# Designing an antibody Fv against the PTS system IIAB component of Lacticaseibacillus paracasei

Target sequence: MAIIIVGHGNMPDAAKFSIKMITGLEENIFAVSLTPDQGNEDLQRQLDEILTQNTETTRWLIFTDLLGGSPNNLVTTHMFQKSGVQIISGFNLPMLLSAVLNPNQSSDQLLKECKRGIKDVIKKLRTVDTDEE

Starting Fv, numbered sequentially along each chain: VH: EVQLQESGPSLVKPSQTLSLTCSVTGDSITFLAISWIRKFPGNKLEYMGYIGFLGGTSYHPSLKSRISITRDTSKNQHYLQLSSVTTEDTATYYCANLARGYWGEGTLVTVSA VL: DIVLTQSPATLSVTPGDSVSLSCRASQSVGTSLHWYQQKSHESPRLLIKYASTSVSGIPSRFSGSGSGTDFTLSINSVETEDFGMYFCQQSRKSPLTFGGGTKLEIK

Predicted starting complex, target first:
């Protein structure tokens, strides 16, 4: 199983770096970036390079930054018919860490882990005596 | 072992269409993403375009009106067509998988009346 | 288009010399720059990928460095088999482009 992080700017590379810093893991984690001077052809070439160099990988988990953004649309257009592919938009660091540490979980479980890490922290602290989580 | 081999006519007349075939033997997954590059007299290399792993194409803007890159996955073959050729299209033509660093042997095509 | 300028155009050396070949990009390519060798009557051979990453089967005397706009291919102790053309190629932005080449020849 391999992971591709796709998005605008340096965010995919930075996410890969943060994953390595926190978990020590970097194998089978790839970044595909769209910078201001690049277009769809550049994203497609990056994706094709990863697929060509990892021909033994049968399961791909792909994280995109924005639903409806150019990176998400390109990955969806080119990958949705390939077997063993899952595409999840709107990634955050909790989601990525959960995927790396628990590679066999379902997409529903992964999305649930994503939501558990998204809090209004001050509001949660102010209601700690009454929260039923 | 992956091998790439270009084939096609070595002589083409001006205004005709240059048609080349790239045959791939070995790893079929590797052959899905193929680039076409040509080397002019004087050792200048030009990237012409490619067909991606999933079938999308990308062409050099200067060639976009005259170039077509296609493939037949059942035959493990890729095709280059360059229309309306002139003597300036005389070059050695290569197919390659640039990500893996595999290049064909190249085929010289001369455009001459 | 990103223009890659290689210098010198020709480099004459004696086997055993160490040499450096330069490639300058007209705008930043990050580390998306690759080096090829092409000998007479042969296909290009990838030497270094992503500026400095070694390629399996390539002698360790070949090394690469640089990022952004300035890149160097170094050959430590040139051997007779190393004579030929050397090209840089960027993969940062379409269209992909090659440098004009440096000819490495025997003095």
């Amino acid at each position: 199983m391999a992971i591709i992080i796709v998005g605008h700017g340096n965010m995919p590379d930075a996410a890969k770096f943060s994953i390595k810093m926190i978990t020590g893991l970097e194998e089978n984690i790839f970044a595909v970036s769209l910078t201001p001077d690049q277009g769809n052809e550049d994203l497609q070439r990056q994706l094709d390079e990863i697929l060509t160099q990892n021909t033994e990988t049968t399961r791909w988990l792909i994280f995109t930054d924005l639903l409806g953004g150019s990176p998400n649309n390109l990955v969806t257009t080119h990958m949705f018919q390939k077997s063993g592919v899952q595409i999840i938009s709107g990634f955050n660091l909790p989601m990525l860490l959960s995927a790396v540490l628990n590679p066999n979980q379902s997409s529903d479980q992964l999305l649930k882990e994503c939501k558990r890490g998204i809090k209004d922290v001050i509001k949660k602290l102010r209601t700690v005596d009454t929260d039923e989580e | 072992e992956v091998q790439l081999q270009e084939s096609g006519p070595s002589l083409v007349k001006p205004s005709q269409t240059l048609s080349l075939t790239c045959s791939v033997t070995g790893d079929s997954i590797t052959f899905l993403a193929i680039s076409w590059i040509r080397k002019f007299p004087g050792n200048k290399l030009e990237y012409m375009g490619y067909i991606g792993f999933l079938g999308g194409t990308s062409y050099h803007p200067s060639l976009k009106s005259r170039i077509s890159i296609t493939r037949d996955t059942s035959k493990n073959q890729h095709y280059l067509q360059l229309s309306s050729v002139t003597t300036e299209d005389t070059a050695t033509y290569y197919c390659a998988n640039l990500a893996r660093g595999y290049w064909g042997e190249g085929t010289l095509v001369t455009v001459s009346a | 288009d990103i223009v890659l300028t290689q210098s010198p155009a020709t480099l004459s050396v004696t086997p055993g010399d160490s040499v450096s070949l330069s490639c300058r990009a007209s705008q930043s390519v990050g580390t998306s720059l690759h080096w090829y060798q092409q000998k007479s009557h042969e296909s290009p051979r990838l030497l270094i990928k992503y500026a400095s990453t070694s390629v399996s089967g390539i002698p360790s005397r070949f090394s690469g460095s640089g990022s952004g706009t300035d890149f160097t291919l170094s050959i430590n102790s040139v051997e007779t088999e190393d004579f030929g053309m050397y090209f840089c190629q960027q993969s940062r932005k379409s269209p992909l482009t090659f440098g004009g080449g440096t000819k490495l020849e025997i003095k």

All structures and binding effects here are computational predictions, not measurements.

## Step 1

What do heavy Leu32Gln (CDR-H1) and light Arg92Tyr (CDR-L3) do together?

Result: The pair scores above the starting design and becomes the current lead. Tyr92 keeps arginine's hydrogen bonds to target Thr35, Gln38 and Arg45, trades the salt bridge with target Asp37 for a hydrogen bond, and packs against Asp37 and Gln38. Light Gln27 and Lys93 also gain hydrogen bonds to Asp37. Heavy position 32 makes no lasting contact either way, so tyrosine is the likelier contributor, though it is not tested alone.

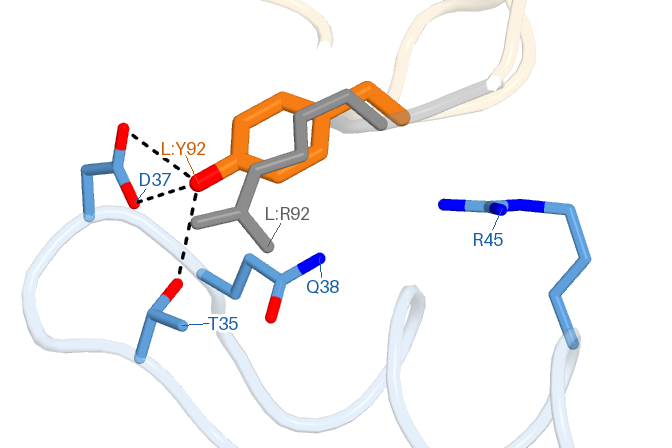
Light Arg92Tyr beside target Thr35, Asp37, Gln38 and Arg45, with the old side chain gray, the new one orange and target residues blue. Dashes in these pictures mark polar contacts in a single prediction; only those that persist from model to model count as bonds in the text.

## Step 2

How does CDR-H3 respond to heavy Ala99Lys and Arg100His?

Result: The design scores far below the current lead and cannot be placed confidently on the target. In the lead, Ala99 rests against target Glu49 and bonds through its backbone to Gln53, while Arg100 lies against target Thr52. Lysine may be too long here, or histidine a poor substitute.

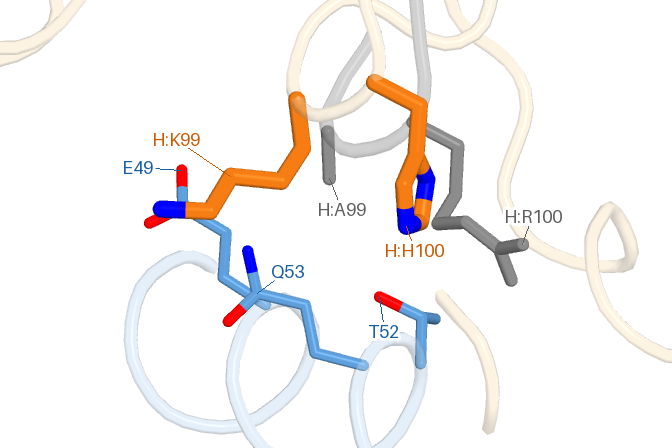
Heavy Ala99Lys and Arg100His near target Glu49, Thr52 and Gln53.

## Step 3

What follows from heavy Ser58Arg (CDR-H2) with light Ser91Thr (CDR-L3)?

Result: This combination scores well below the current lead, with no reliable binding mode. Ser58 normally hydrogen-bonds to target Glu41, and the Ser91 backbone to target Arg45. Arginine complements glutamate's charge but may not fit, although either mutation could be responsible.

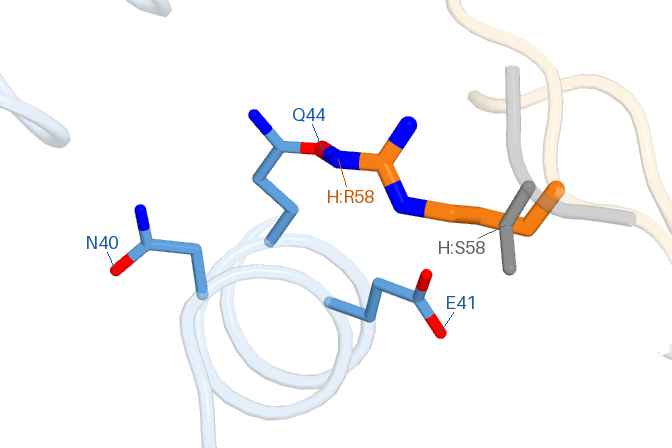
Heavy Ser58Arg near target Asn40, Glu41 and Gln44.

## Step 4

What is the effect of light Lys93Tyr in CDR-L3?

Result: Alone, it scores far below the current lead and leaves the docking uncertain. Lys93 hydrogen-bonds to the backbone of target Asp37. A flexible, positive side chain probably suits this acidic loop better than a rigid ring.

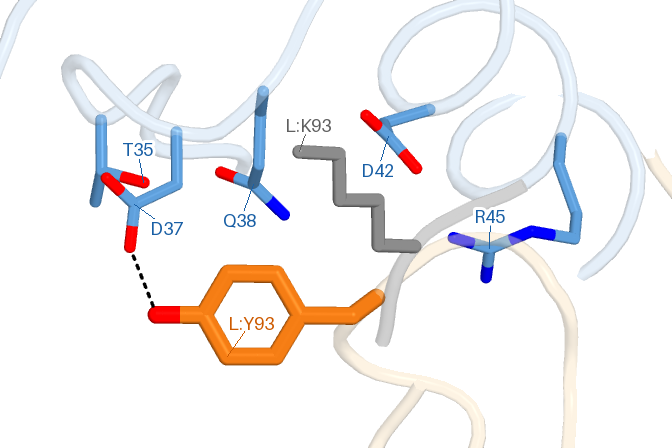
Light Lys93Tyr near target Thr35, Asp37, Gln38, Asp42 and Arg45.

## Step 5

How does heavy Thr57Pro (CDR-H2) fare with light Ser94Asp (CDR-L3)?

Result: The variant scores far below the current lead, and no dependable complex emerges. Thr57 only grazes target Gln44, whereas Ser94 bonds to target Asp42 through both backbone and side chain. Aspartate could repel Asp42, and proline could distort its own loop.

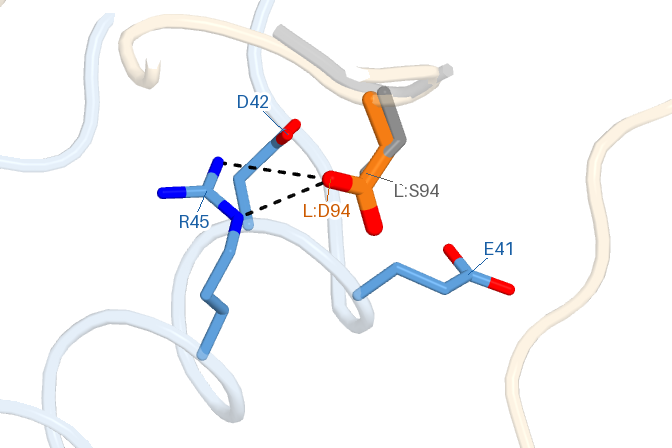
Light Ser94Asp near target Glu41, Asp42 and Arg45.

## Step 6

What if light Ser94Asp is paired with heavy Asn97Phe (CDR-H3)?

Result: Again the design scores far below the current lead, without a settled position. Asn97 merely brushes target Thr52. The recurrence makes Asp94 the main suspect, though the bulky phenylalanine may do its own harm.

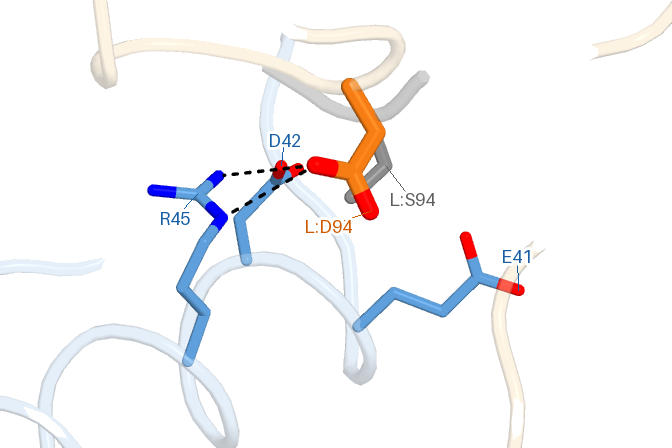
Light Ser94Asp with target Glu41, Asp42 and Arg45.

## Step 7

What do light Ser91Leu and Leu96Phe do in CDR-L3?

Result: Together they score well below the current lead, and the predicted arrangement is unreliable. Both original residues meet target Arg45, Ser91 through its backbone and Leu96 by packing. Enlarging both may crowd that arginine.

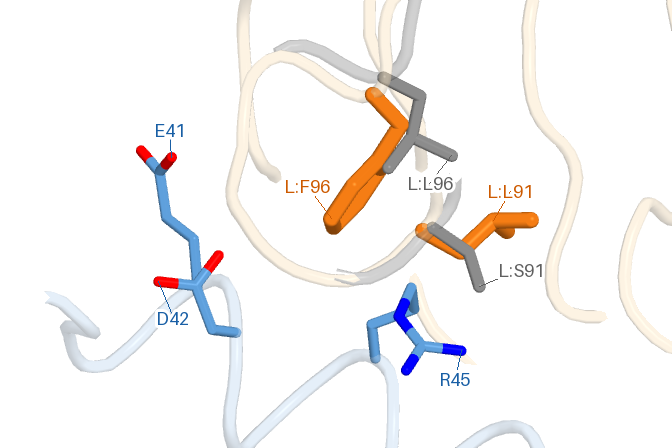
Light Ser91Leu and Leu96Phe near target Glu41, Asp42 and Arg45.

## Step 8

How do heavy Thr30Ile (CDR-H1) and light Ser91His compare with the current lead?

Result: They score far below it, with no trustworthy placement. Thr30 sits at the fringe, hardly reaching target Thr52 and Thr55. The likelier problem is a ring at light position 91 disturbing the backbone bond to target Arg45.

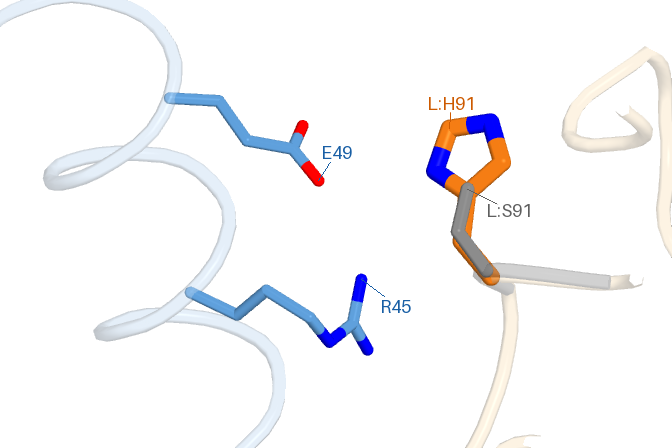
Light Ser91His near target Arg45 and Glu49.

## Step 9

What happens with light Ser91Arg and Tyr92Arg?

Result: This version scores far below the current lead and finds no clear binding mode. It gives up the tyrosine that packs against target Asp37 and Gln38. Since the starting design docks with Arg92, the steep fall more plausibly reflects Arg91, large and positive beside target Arg45.

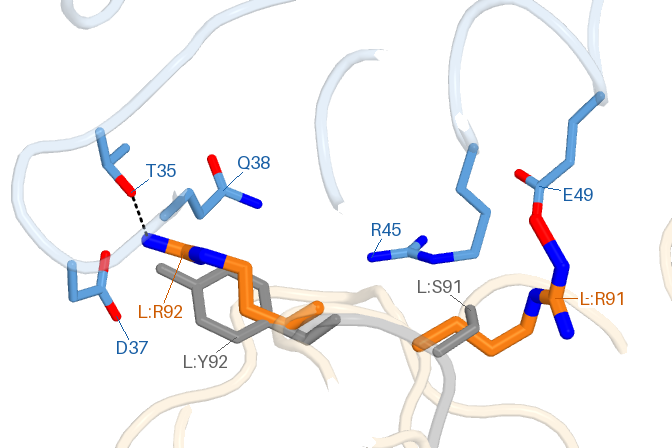
Light Ser91Arg and Tyr92Arg near target Thr35, Asp37, Gln38, Arg45 and Glu49.

## Step 10

What does light Gln27His change in CDR-L1?

Result: It scores level with the current lead and is not kept. Histidine loses glutamine's hydrogen bond to target Asp37, and heavy Ser58 stops packing against target Glu41. Neither contact appears essential.

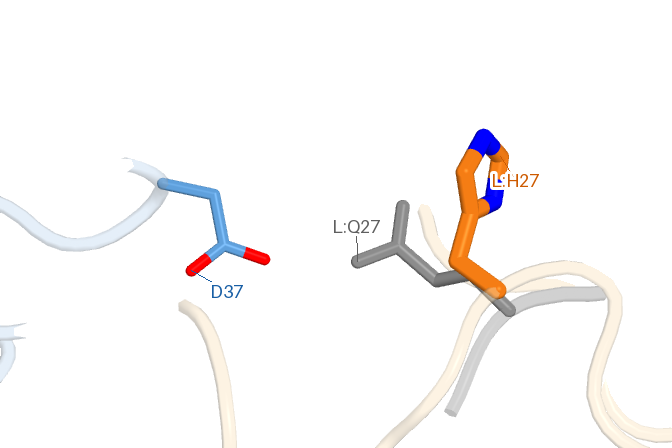
Light Gln27His near target Asp37.

## Step 11

How does heavy Phe53Leu in CDR-H2 fare?

Result: It scores above the current lead and replaces it. Leucine preserves the backbone bond to target Asp48 and the packing against Asp48 and Leu51, and also reaches Thr52. The smaller, branched side chain may fit this helix more closely. The gain comes despite light Tyr92 losing its backbone bond to target Arg45 and light Lys93 its bond to target Asp37.

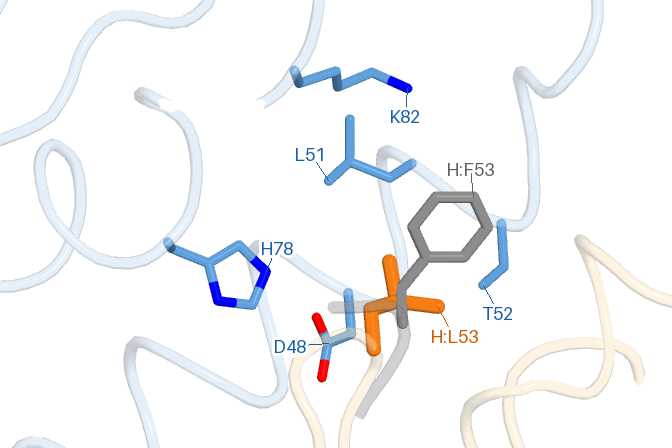
Heavy Phe53Leu near target Asp48, Leu51, Thr52, His78 and Lys82.

## Step 12

What comes of heavy Tyr50Phe (CDR-H2) with light Tyr92Leu?

Result: The pair scores far below the current lead, and the complex becomes uncertain. Heavy Tyr50 hydrogen-bonds to target Asp48, and light Tyr92 to target Thr35 and Asp37. Neither replacement side chain can make such bonds, a plausible cause, but their effects cannot be separated.

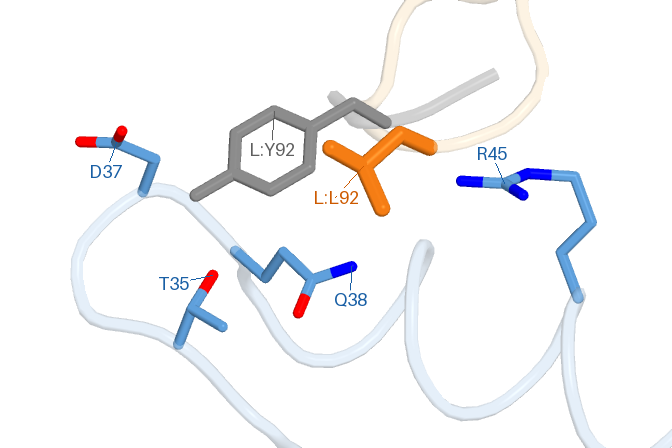
Light Tyr92Leu near target Thr35, Asp37, Gln38 and Arg45.

## Step 13

How does CDR-H2 respond to heavy Leu54Met and Ser58Asp?

Result: This design scores above the current lead, and both mutations carry forward. Methionine packs against target His78, as leucine does. Asp58 still touches target Glu41 but exchanges a hydrogen bond for neighboring negative charges, and light Ser94 loses its side-chain bond to target Asp42. These contacts do not explain the improvement.

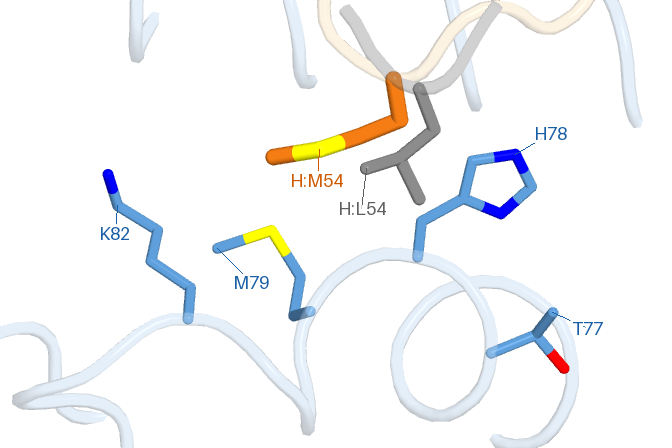
Heavy Leu54Met near target Thr77, His78, Met79 and Lys82.

## Step 14

What is the effect of light Ser32Arg in CDR-L1?

Result: It scores about even with the current lead, which stays. Where serine makes no lasting contact, arginine forms a salt bridge with target Glu49 and a hydrogen bond with Gln46, and contacts with target Gln53 grow. However, it approaches the positive target Arg45, and light Tyr50 stops packing against Glu49. Gains and costs may cancel.

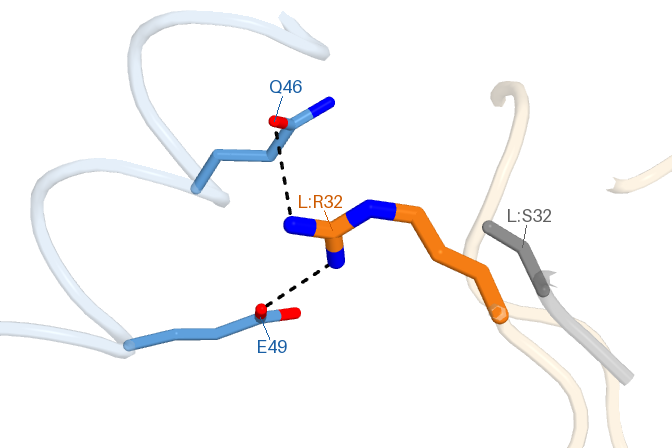
Light Ser32Arg near target Gln46 and Glu49.

## Step 15

What do heavy Asp58Ser and light Leu96Asp do together?

Result: They score far below the current lead. Ser58 regains its hydrogen bond to target Glu41, heavy Gly56 bonds to target Gln44, and Asp96 replaces packing against target Arg45 with a salt bridge. Earlier leads carry Ser58, so Asp96 is the stronger suspect: burying its charge may cost more than the bridge returns.

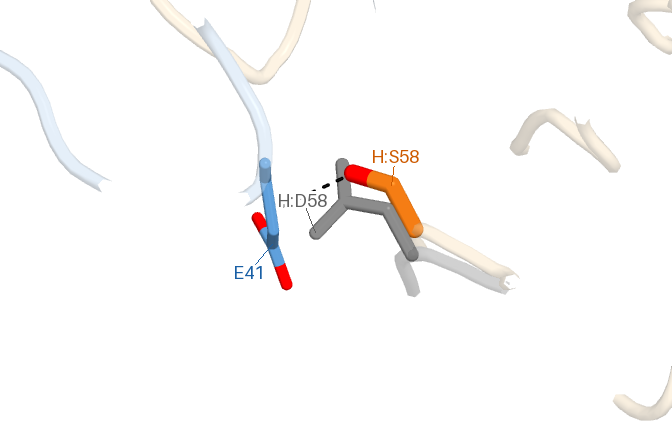
Heavy Asp58Ser beside target Glu41.

## Step 16

How does heavy Phe31Asn (CDR-H1) fare with light Ser91Thr?

Result: The pair scores on a par with the current lead and is not adopted. Unlike phenylalanine, Asn31 engages the target, bonding through its backbone to Thr52 and touching Thr55. Thr91 retains the backbone bond to target Arg45. Threonine's apparent fit points to heavy Arg58 as the trouble in step 3.

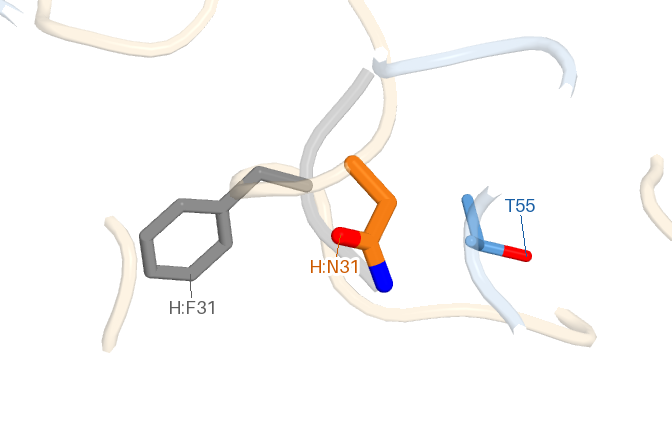
Heavy Phe31Asn near target Thr55.

## The final design and what the target wants

The best design comes from step 13: VH: EVQLQESGPSLVKPSQTLSLTCSVTGDSITFQAISWIRKFPGNKLEYMGYIGLMGGTDYHPSLKSRISITRDTSKNQHYLQLSSVTTEDTATYYCANLARGYWGEGTLVTVSA VL: DIVLTQSPATLSVTPGDSVSLSCRASQSVGTSLHWYQQKSHESPRLLIKYASTSVSGIPSRFSGSGSGTDFTLSINSVETEDFGMYFCQQSYKSPLTFGGGTKLEIK

It carries heavy Leu32Gln, Phe53Leu, Leu54Met and Ser58Asp with light Arg92Tyr. It scores far above the start, and its predicted interface is moderately confident.

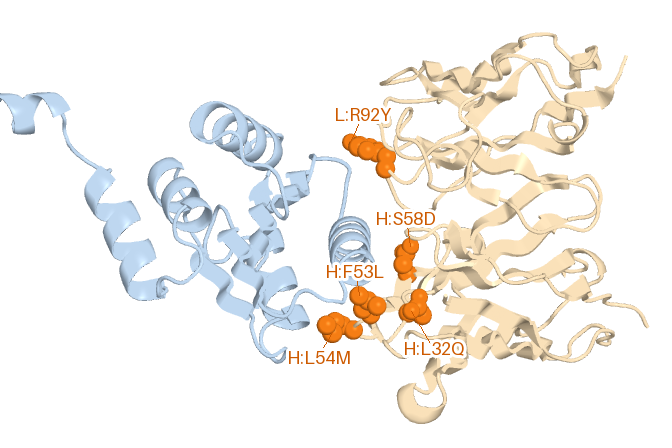
The final complex, with the target pale blue, the binder pale orange and side chains that differ from the start as orange spheres.

CDR-H2 and CDR-L3 carry most of the modelled interface. On the heavy chain, the predictions favor Tyr50 bonding to target Asp48, leucine at 53 against target Leu51, and a flexible hydrophobic residue at 54 against target His78. Position 58 accepts short serine or aspartate, while Ala99 and Arg100 are best retained along the target helix from Glu49 to Gln53.

On the light chain, they favor a small residue at 91 and leucine at 96 around target Arg45, tyrosine at 92 and lysine at 93 by the target's Asp37 loop, and serine at 94 facing target Asp42. Light Tyr50 supplies a hydrogen bond to target Glu49.

The predictions argue against bulk at light 91 or heavy 58, tyrosine at light 93, aspartate at light 94 or 96, and removing the hydroxyls of both heavy Tyr50 and light Tyr92. Most of these cautions rest on paired mutations. Although the target surface is acidic, fit appears to matter more than charge, and added salt bridges do not by themselves improve predicted binding.